# Nanobody variants against a PilZ domain-containing protein

Target, a PilZ domain-containing protein: MHIGQDTQQRDDRRAHRKSVESTEPVINVITGLSMGHIGNMSRTGVMLIGATRPDSNAIYQIILPLPLKNGTTLNIEVGVQEQWHDQAASTDQYWVGYRIVAISDEDHARLQNWLELPE

Starting nanobody (both chains numbered sequentially): QVQLVESGGGLVQAGGSLRLSCAASGYTLSNDPVGWFRQAPGKEREGVAAMIDGDSKKLYADSVKGRFTISRDKGKNTVYLQMDSLKPEDTATYYCAAYFLSDEDPAIRQWGQGTQVTVSS

A model of the two together, with the target as the first chain:
């Protein structure tokens, strides 16, 4: 019996995804300012957590800091579009769902490899 | 299809306790961000408690700090909200939310249908 991985993570309707416990900032390429940190990540989307409320449906160019087990960070650059946002329990925190709408072939390959790494 | 089902609401006297449950099906929550929200009639839905960054960070609205505790049981694919020292102003419909990503809908926020909590004075 294959419990766990196959049962817990595989549904034909869902992308492979990875939770991120690091609080490294996600940087807006245009402004140079933090947009928060990664909550979770898949090959097609990212959830950010932070104080910045996005504009609905807005597109941002961002640098995503993907943590590695050796303590360093793999940075990828993506274009993302806001899908939803909520104000979380704290007074200054937003949770924001983004769809990846642009990524270089090189960074796409890096993201795919990163998603396959064990945590 | 992902579904979240809240349970455990009811009528309770002020000072009492309730434990809300949110069972997920069609999706394994694991370390995904989860939260509890509430909405009283005529008011906007407000965040009450959240778990982010796996289990490493729990957040609470100021009005519930020290009284409410969020937790999850990964083996049961269930999120809990323990509510102690309940007050009449805690009366509301409570909703759980999960935040995850899929290929078909790359940034999904999923709500349950809610469970009613009524605190009598």
């Amino acid at each position: 019996m294959h419990i766990g991985q196959d049962t817990q993570q595989r549904d034909d309707r869902r992308a492979h995804r990875k939770s991120v416990e690091s609080t490294e900032p996600v940087i807006n390429v245009i402004t140079g300012l933090s947009m928060g940190h990664i909550g979770n990540m898949s090959r097609t989307g990212v959830m950010l957590i932070g104080a910045t409320r996005p504009d609905s449906n807005a597109i941002y160019q961002i640098i995503l800091p993907l943590p590695l087990k050796n303590g360093t960070t793999l940075n990828i650059e993506v274009g993302v579009q806001e899908q939803w946002h909520d104000q979380a329990a704290s007074t200054d925190q937003y949770w924001v769902g983004y769809r990846i709408v642009a990524i270089s072939d090189e960074d796409h390959a890096r993201l795919q490899n990163w998603l396959e790494l064990p945590e | 299809q992902v579904q979240l089902v809240e349970s455990g609401g009811g009528l309770v006297q002020a000072g009492g306790s309730l434990r809300l449950s949110c069972a997920a099906s069609g999706y394994t929550l694991s370390n995904d961000p989860v939260g509890w929200f509430r909405q009283a009639p005529g008011k906007e839905r407000e965040g009450v408690a959240a778990m982010i960054d796996g289990d490493s960070k729990k957040l609470y609205a100021d009005s519930v700090k020290g009284r409410f505790t969020i937790s999850r049981d990964k083996g049961k694919n269930t999120v809990y909200l323990q509510m102690d020292s309940l007050k009449p102003e805690d009366t509301a419909t409570y909703y759980c939310a999960a935040y995850f990503l899929s290929d078909e809908d790359p940034a999904i926020r999923q709500w349950g249908q809610g469970t009613q909590v009524t605190v009598s004075s």

All structures and effects on binding are computed estimates, untested by experiment.

## V34→M + R109→K

Set against the starting nanobody, the first reference, this variant was predicted to be an equivalent binder. In CDR3, K109 lay against target W84 and formed a salt bridge with target D86, as the arginine had, suggesting that either long cation suited this site. CDR1 position 34 only grazed target W95, whether valine or methionine.

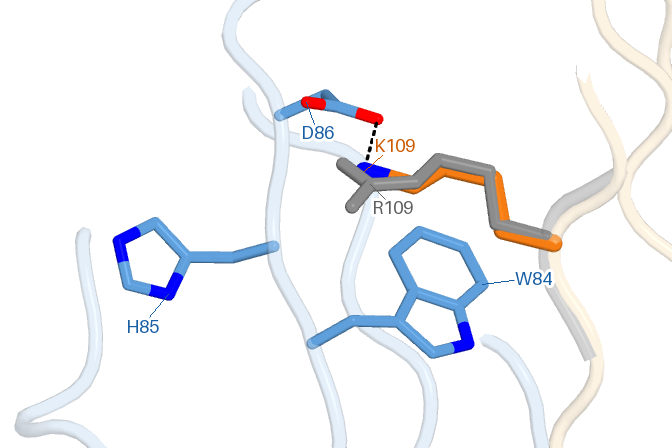
R109→K beside target W84, H85 and D86, with the old side chain gray, the new one orange and target residues blue. Here and below, any dashes link polar atoms that lie close in one sampled model; the discussion ignores those that don't recur across predictions.

## T28→W + D103→F

The best estimate was that T28→W + D103→F left binding unchanged. CDR3 residue D103 had rested on target A15 and paired with target R43, whereas phenylalanine merely brushed target H16. That salt bridge therefore seemed dispensable. CDR1 position 28 remained at the fringe of target R17.

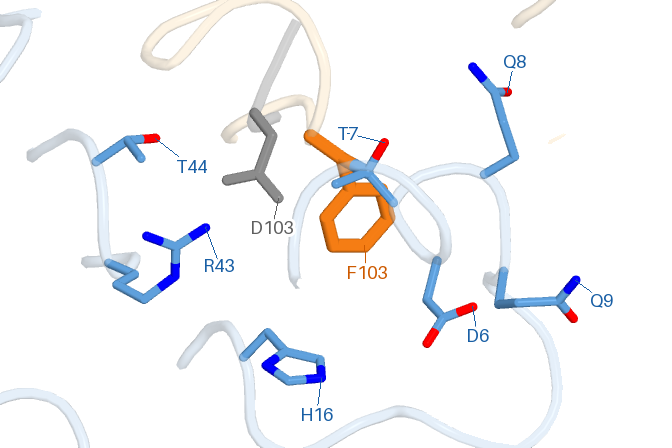
D103→F with target H16, R43 and T44.

## L59→R + Y99→L

When placed in the reference, these edits shifted predicted binding unfavorably. CDR2 residue L59 had contacted target Q93. In CDR3, Y99 had nestled among target M47, W84, D86 and W95 and hydrogen-bonded to D86, which a leucine side chain cannot do. The variant could not be positioned reliably, so neither its contacts nor the responsible edit could be established.

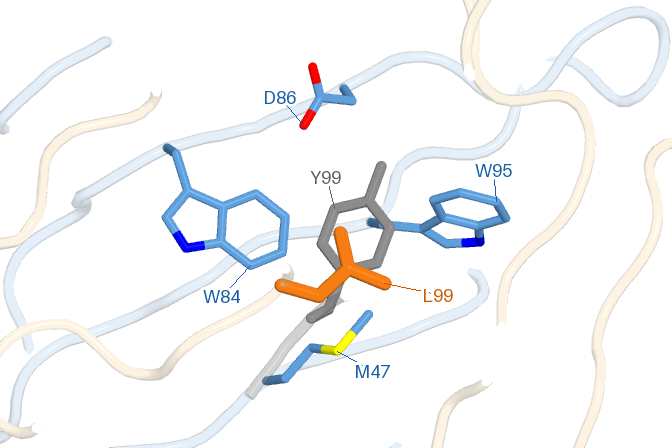
Y99→L with target M47, W84, D86 and W95.

## P33→L + Y99→L

The binder bearing P33→L + Y99→L performed like the reference in the predictions, although its pose moved. L99 retained only target W84, and L33 in CDR1 kept target M47 but lost W95. Framework residue F37 now met target W95, and framework E46 reached target Q87 and A89. These contacts may have compensated, so the tyrosine was replaceable in at least this setting.

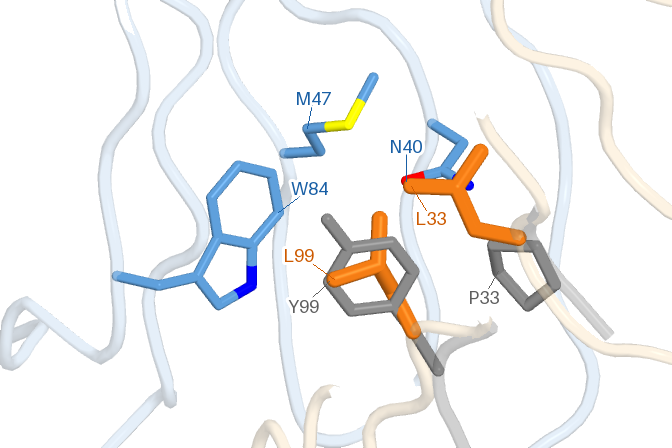
Y99→L + P33→L with target N40, M47 and W84, the old binder superimposed on the new pose.

## G26→E + Y27→L

After these CDR1 edits, expected affinity was at parity with the reference. Y27 had lain against target R17 and hydrogen-bonded to it; leucine contacted target R14 instead. R14 also gained a salt bridge with binder D32 and a hydrogen bond to the backbone of binder T28, perhaps offsetting the loss. Position 26 made no lasting contact before or after.

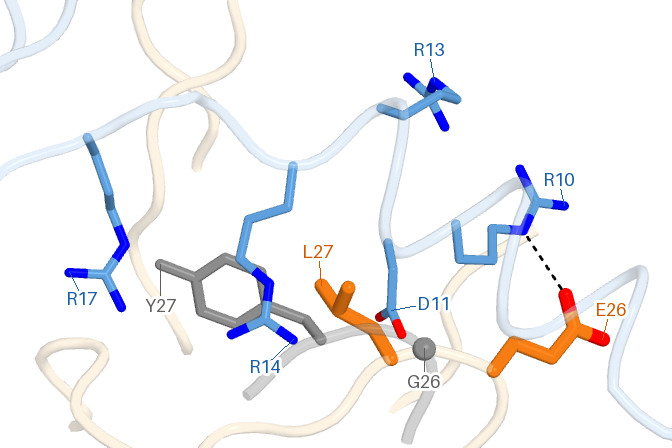
Y27→L + G26→E with target R13, R14 and R17.

## T28→Q + D103→Y

This variant was modeled as binding about as well as the reference. Y103 lay against target A15 and R43, replacing the salt bridge to R43 with a hydrogen bond, while Q28 had no stable partner. Binder P106 and A107 lost some packing, at no evident net cost.

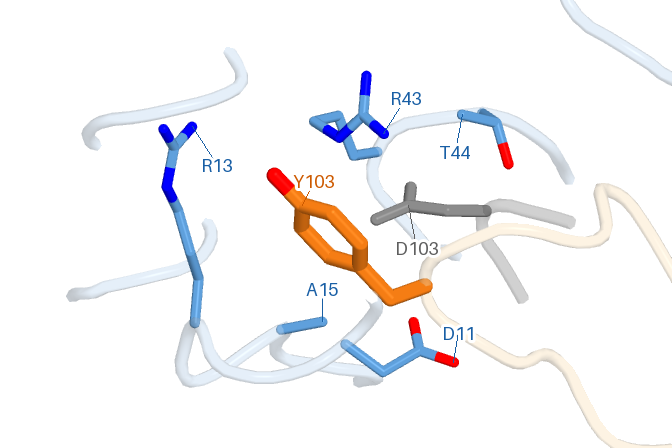
D103→Y with target A15, R43 and T44.

## D32→E + D103→Q

D32→E + D103→Q was judged likely to leave binding unchanged. In CDR1, the longer acid preserved both the salt bridge to target R17 and the hydrogen bond to target N40. Q103 rested on target R14 and A15 without pairing with R43, again suggesting that position 103 needed no charge.

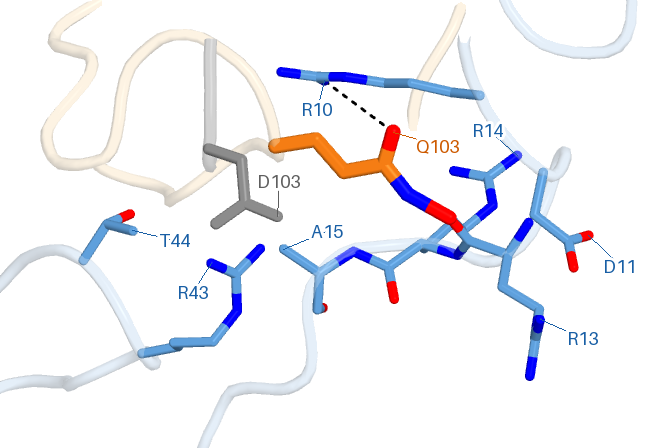
D103→Q with target R14, A15 and R43.

## L101→T + E104→D

Introduced into the reference, these CDR3 edits gave a large favorable shift in predicted binding. L101 had lain across target N40, M41, S42, G45 and V46. The smaller threonine gave up V46 but hydrogen-bonded to S42 and, through its backbone, to N40, plausibly a better match for this partly polar strand surface. D104 only skimmed target R13 and A15, where E104 had made no stable contact. CDR1 also gained hydrogen bonds, from N31 to target E21 and from the D32 backbone to target S19. The edits' contributions were not separated, and both were carried into the new reference.

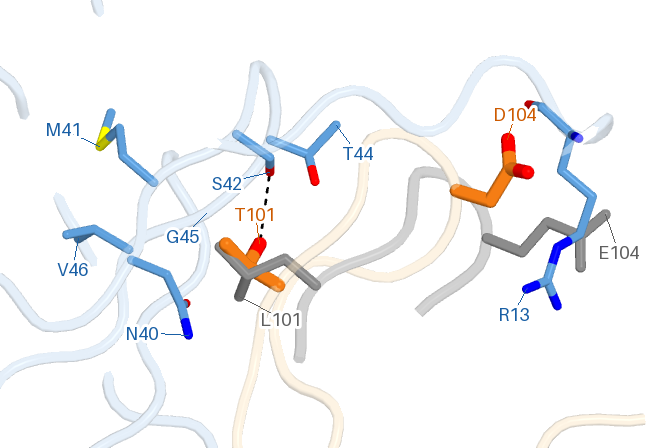
L101→T + E104→D with target R13, N40, M41, S42 and G45.

## D53→N + T101→F

The binder bearing these edits was predicted to underperform the reference by a wide margin. F101 covered more of the target, extending to V46 and M47, but lost both hydrogen bonds of T101. The neighboring binder S102 also lost its backbone bond to target S42, so the ring may have hindered the loop's close approach. In CDR2, N53 exchanged a hydrogen bond to target H37 for contact with target E21, which may also have contributed.

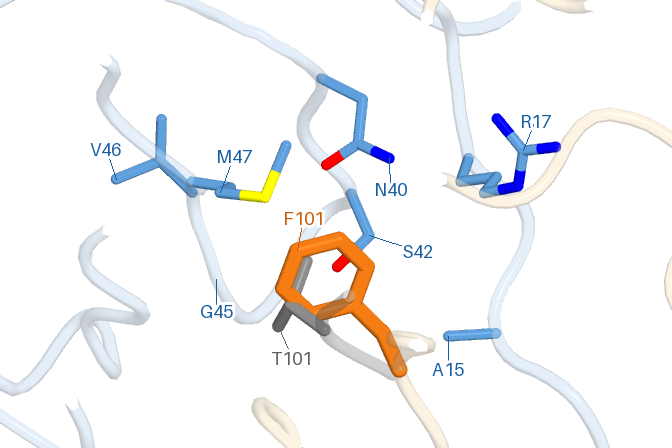
T101→F with target N40, S42, G45, V46 and M47.

## S102→H + P106→D

These CDR3 edits brought a predicted loss in affinity relative to the reference. H102 kept the backbone hydrogen bonds to target S42 and T44 but no longer contacted A15. P106 had sat against target T44 and R99, whereas aspartate hardly reached T44 and G45. Binder T101 also lost its bond to target S42, suggesting a less well seated loop.

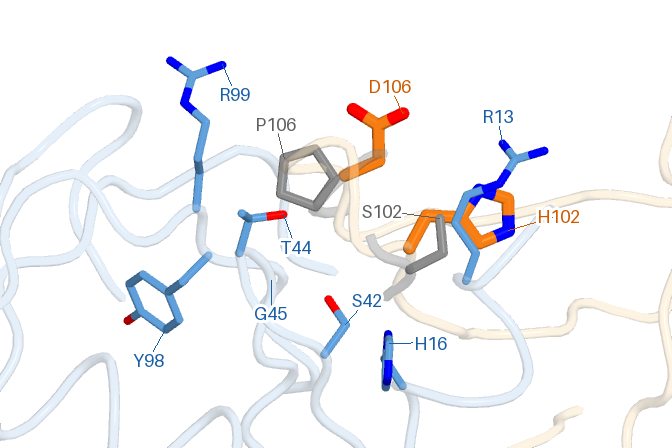
P106→D + S102→H with target S42, T44, G45 and R99.

## Y27→Q + D32→Q

Compared with the reference, this variant was computed to be a weaker binder. Both CDR1 glutamines contacted target R17, and Q32 still hydrogen-bonded to target S19 and N40, but the neutral amide could not maintain the salt bridge to R17. Since glutamate had been tolerated at position 32, charge loss was a plausible cause, though removal of the Y27 ring could also have mattered.

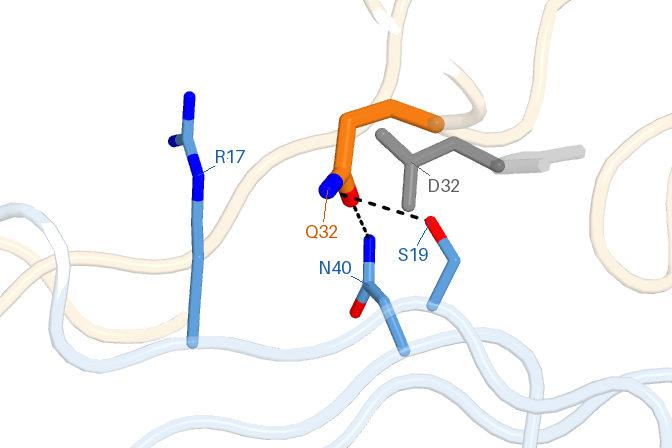
D32→Q with target R17, S19 and N40.

## T101→P + P106→G

The expectation from modeling was that T101→P + P106→G strengthened binding. P101 forfeited the threonine's hydrogen bonds but fitted against target R17, N40, M41 and S42. G106 traded proline's packing for a backbone hydrogen bond to target T44. Target R43 gained a salt bridge with binder D104 and a bond to the backbone of binder D103, while CDR1 lost several hydrogen bonds. A compact, rigid residue at 101 and a flexible one at 106 may together have let CDR3 settle more closely. This variant became the reference.

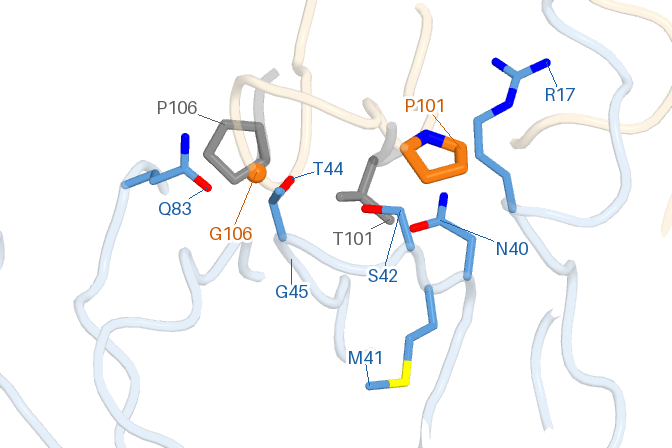
T101→P + P106→G with target R17, N40, M41, S42 and T44.

## F100→Y + A107→F

Added to the reference, these CDR3 edits moved predicted binding unfavorably. A107 had tucked against target G97, with backbone hydrogen bonds to target Q83 and W84. Phenylalanine kept those bonds but spread over target R17, N40, M41 and G45 to M47, overlapping the site of binder P101. The pose changed, P101 lost target N40, and binder Y99 lost its packing against target D86. Position 100 went from grazing target N40 to having no consistent contact.

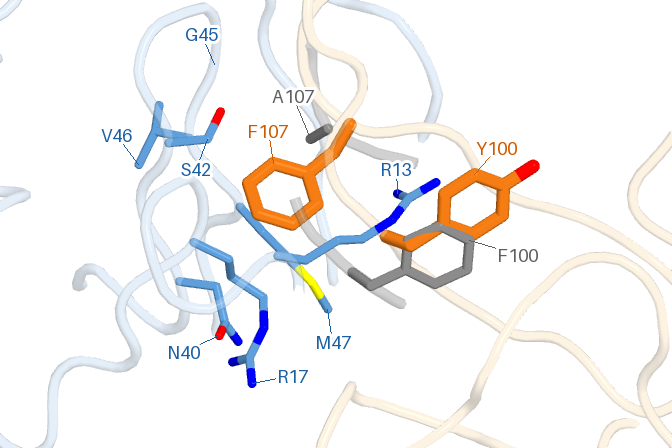
A107→F + F100→Y with target R17, N40, G45, V46 and M47.

## L29→F + A107→F

The binder carrying this pair fell short of the reference in the predictions. CDR1 position 29 made no lasting target contact with either side chain. F107 again lay on target N40, M41, V46 and M47, and binder P101 and Y99 lost the same packing as before. The recurrence with a different accompanying edit pointed to bulk at 107 as the likely cause.

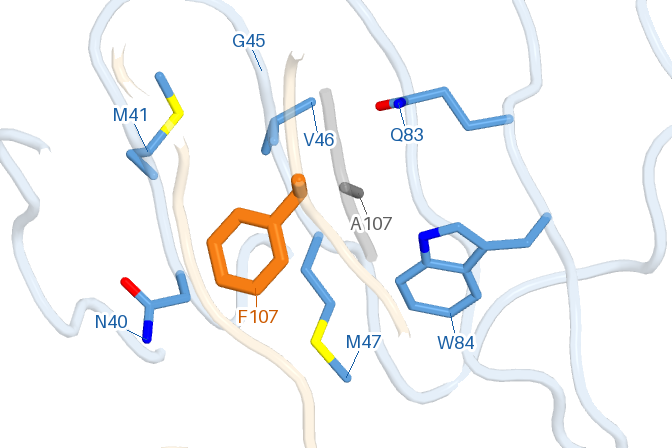
A107→F with target N40, M41, V46, M47, Q83 and W84.

## P101→E + G106→Y

After these CDR3 edits, predicted affinity dropped far below that of the reference. E101 formed a salt bridge with target R17 and a hydrogen bond to S42, but left N40 and M41. Y106 lay against target T44 and R99 without glycine's backbone bond. The pose moved, breaking the hydrogen bonds from binder Y99 to target D86 and from binder S102 to target S42. The larger side chains apparently disturbed more than their new contacts repaid.

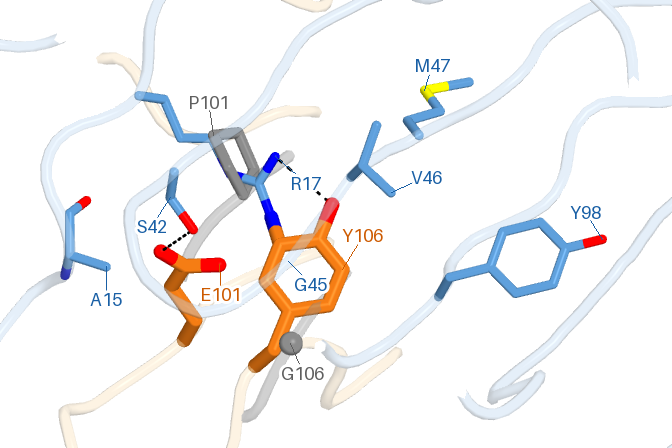
G106→Y + P101→E with target A15, R17, S42 and G45.

## Y27→D + T28→Y

Against the reference, this CDR1 variant was a weaker binder by prediction. D27 replaced the tyrosine's packing and hydrogen bond at target R17 with a salt bridge. Y28 bonded to R17 through its backbone, where T28 had only grazed target D12. Binder D32 and D53 also gained hydrogen bonds, so the contacts offered no clear explanation for the decline.

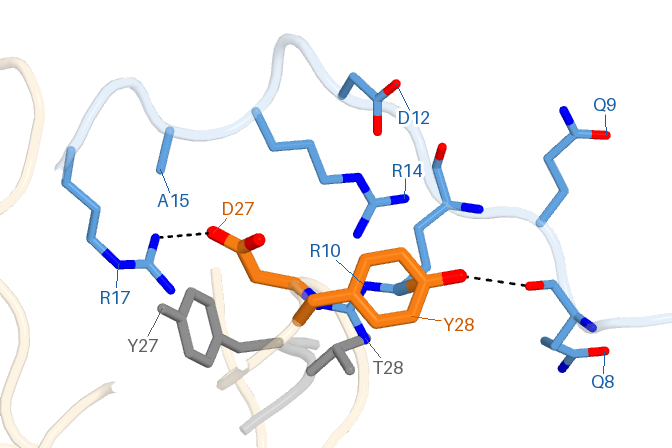
Y27→D + T28→Y with target D12, R14 and R17.

## Final design and the target's preferences

The best design was the T101→P + P106→G variant, which differed from the start by L101→P + E104→D + P106→G. It had a confidently modeled interface and was predicted to bind far better than the starting nanobody.

Final sequence: QVQLVESGGGLVQAGGSLRLSCAASGYTLSNDPVGWFRQAPGKEREGVAAMIDGDSKKLYADSVKGRFTISRDKGKNTVYLQMDSLKPEDTATYYCAAYFPSDDDGAIRQWGQGTQVTVSS

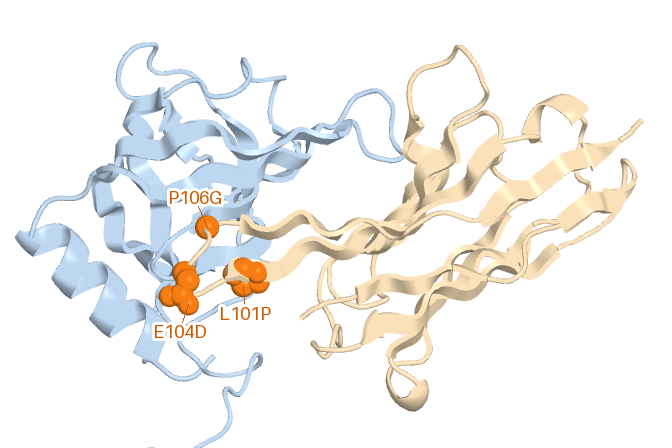
The final complex, with the target pale blue, the binder pale orange and side chains that differ from the start as orange spheres.

The predictions favored a CDR3 lying close against the target, held by backbone hydrogen bonds from binder residues 102 to 107 to target S42, R43, T44, Q83, W84 and R99. Compact side chains appeared to suit this arrangement: proline or threonine at 101, glycine at 106 and alanine at 107. Aspartate at 104 supplied a salt bridge to target R43. Because edits came in pairs, these individual preferences remained inferences.

Alongside, binder P33, A50, I52 and Y99 provided nonpolar cover for the target's M47 and W95 patch. Target D86 accepted a hydrogen bond from Y99 and paired with a cation at 109, either arginine or lysine. Tyrosine at 27 and an acid at 32 were the safer choices near target R17, although leucine at 27 was tolerated in the starting design, as were uncharged residues at 103.

The predictions argued against bulk at 107, and against variants with phenylalanine or glutamate at 101 or aspartate or tyrosine at 106. Extra packing or a new salt bridge was not favored when it came at the expense of the close CDR3 fit.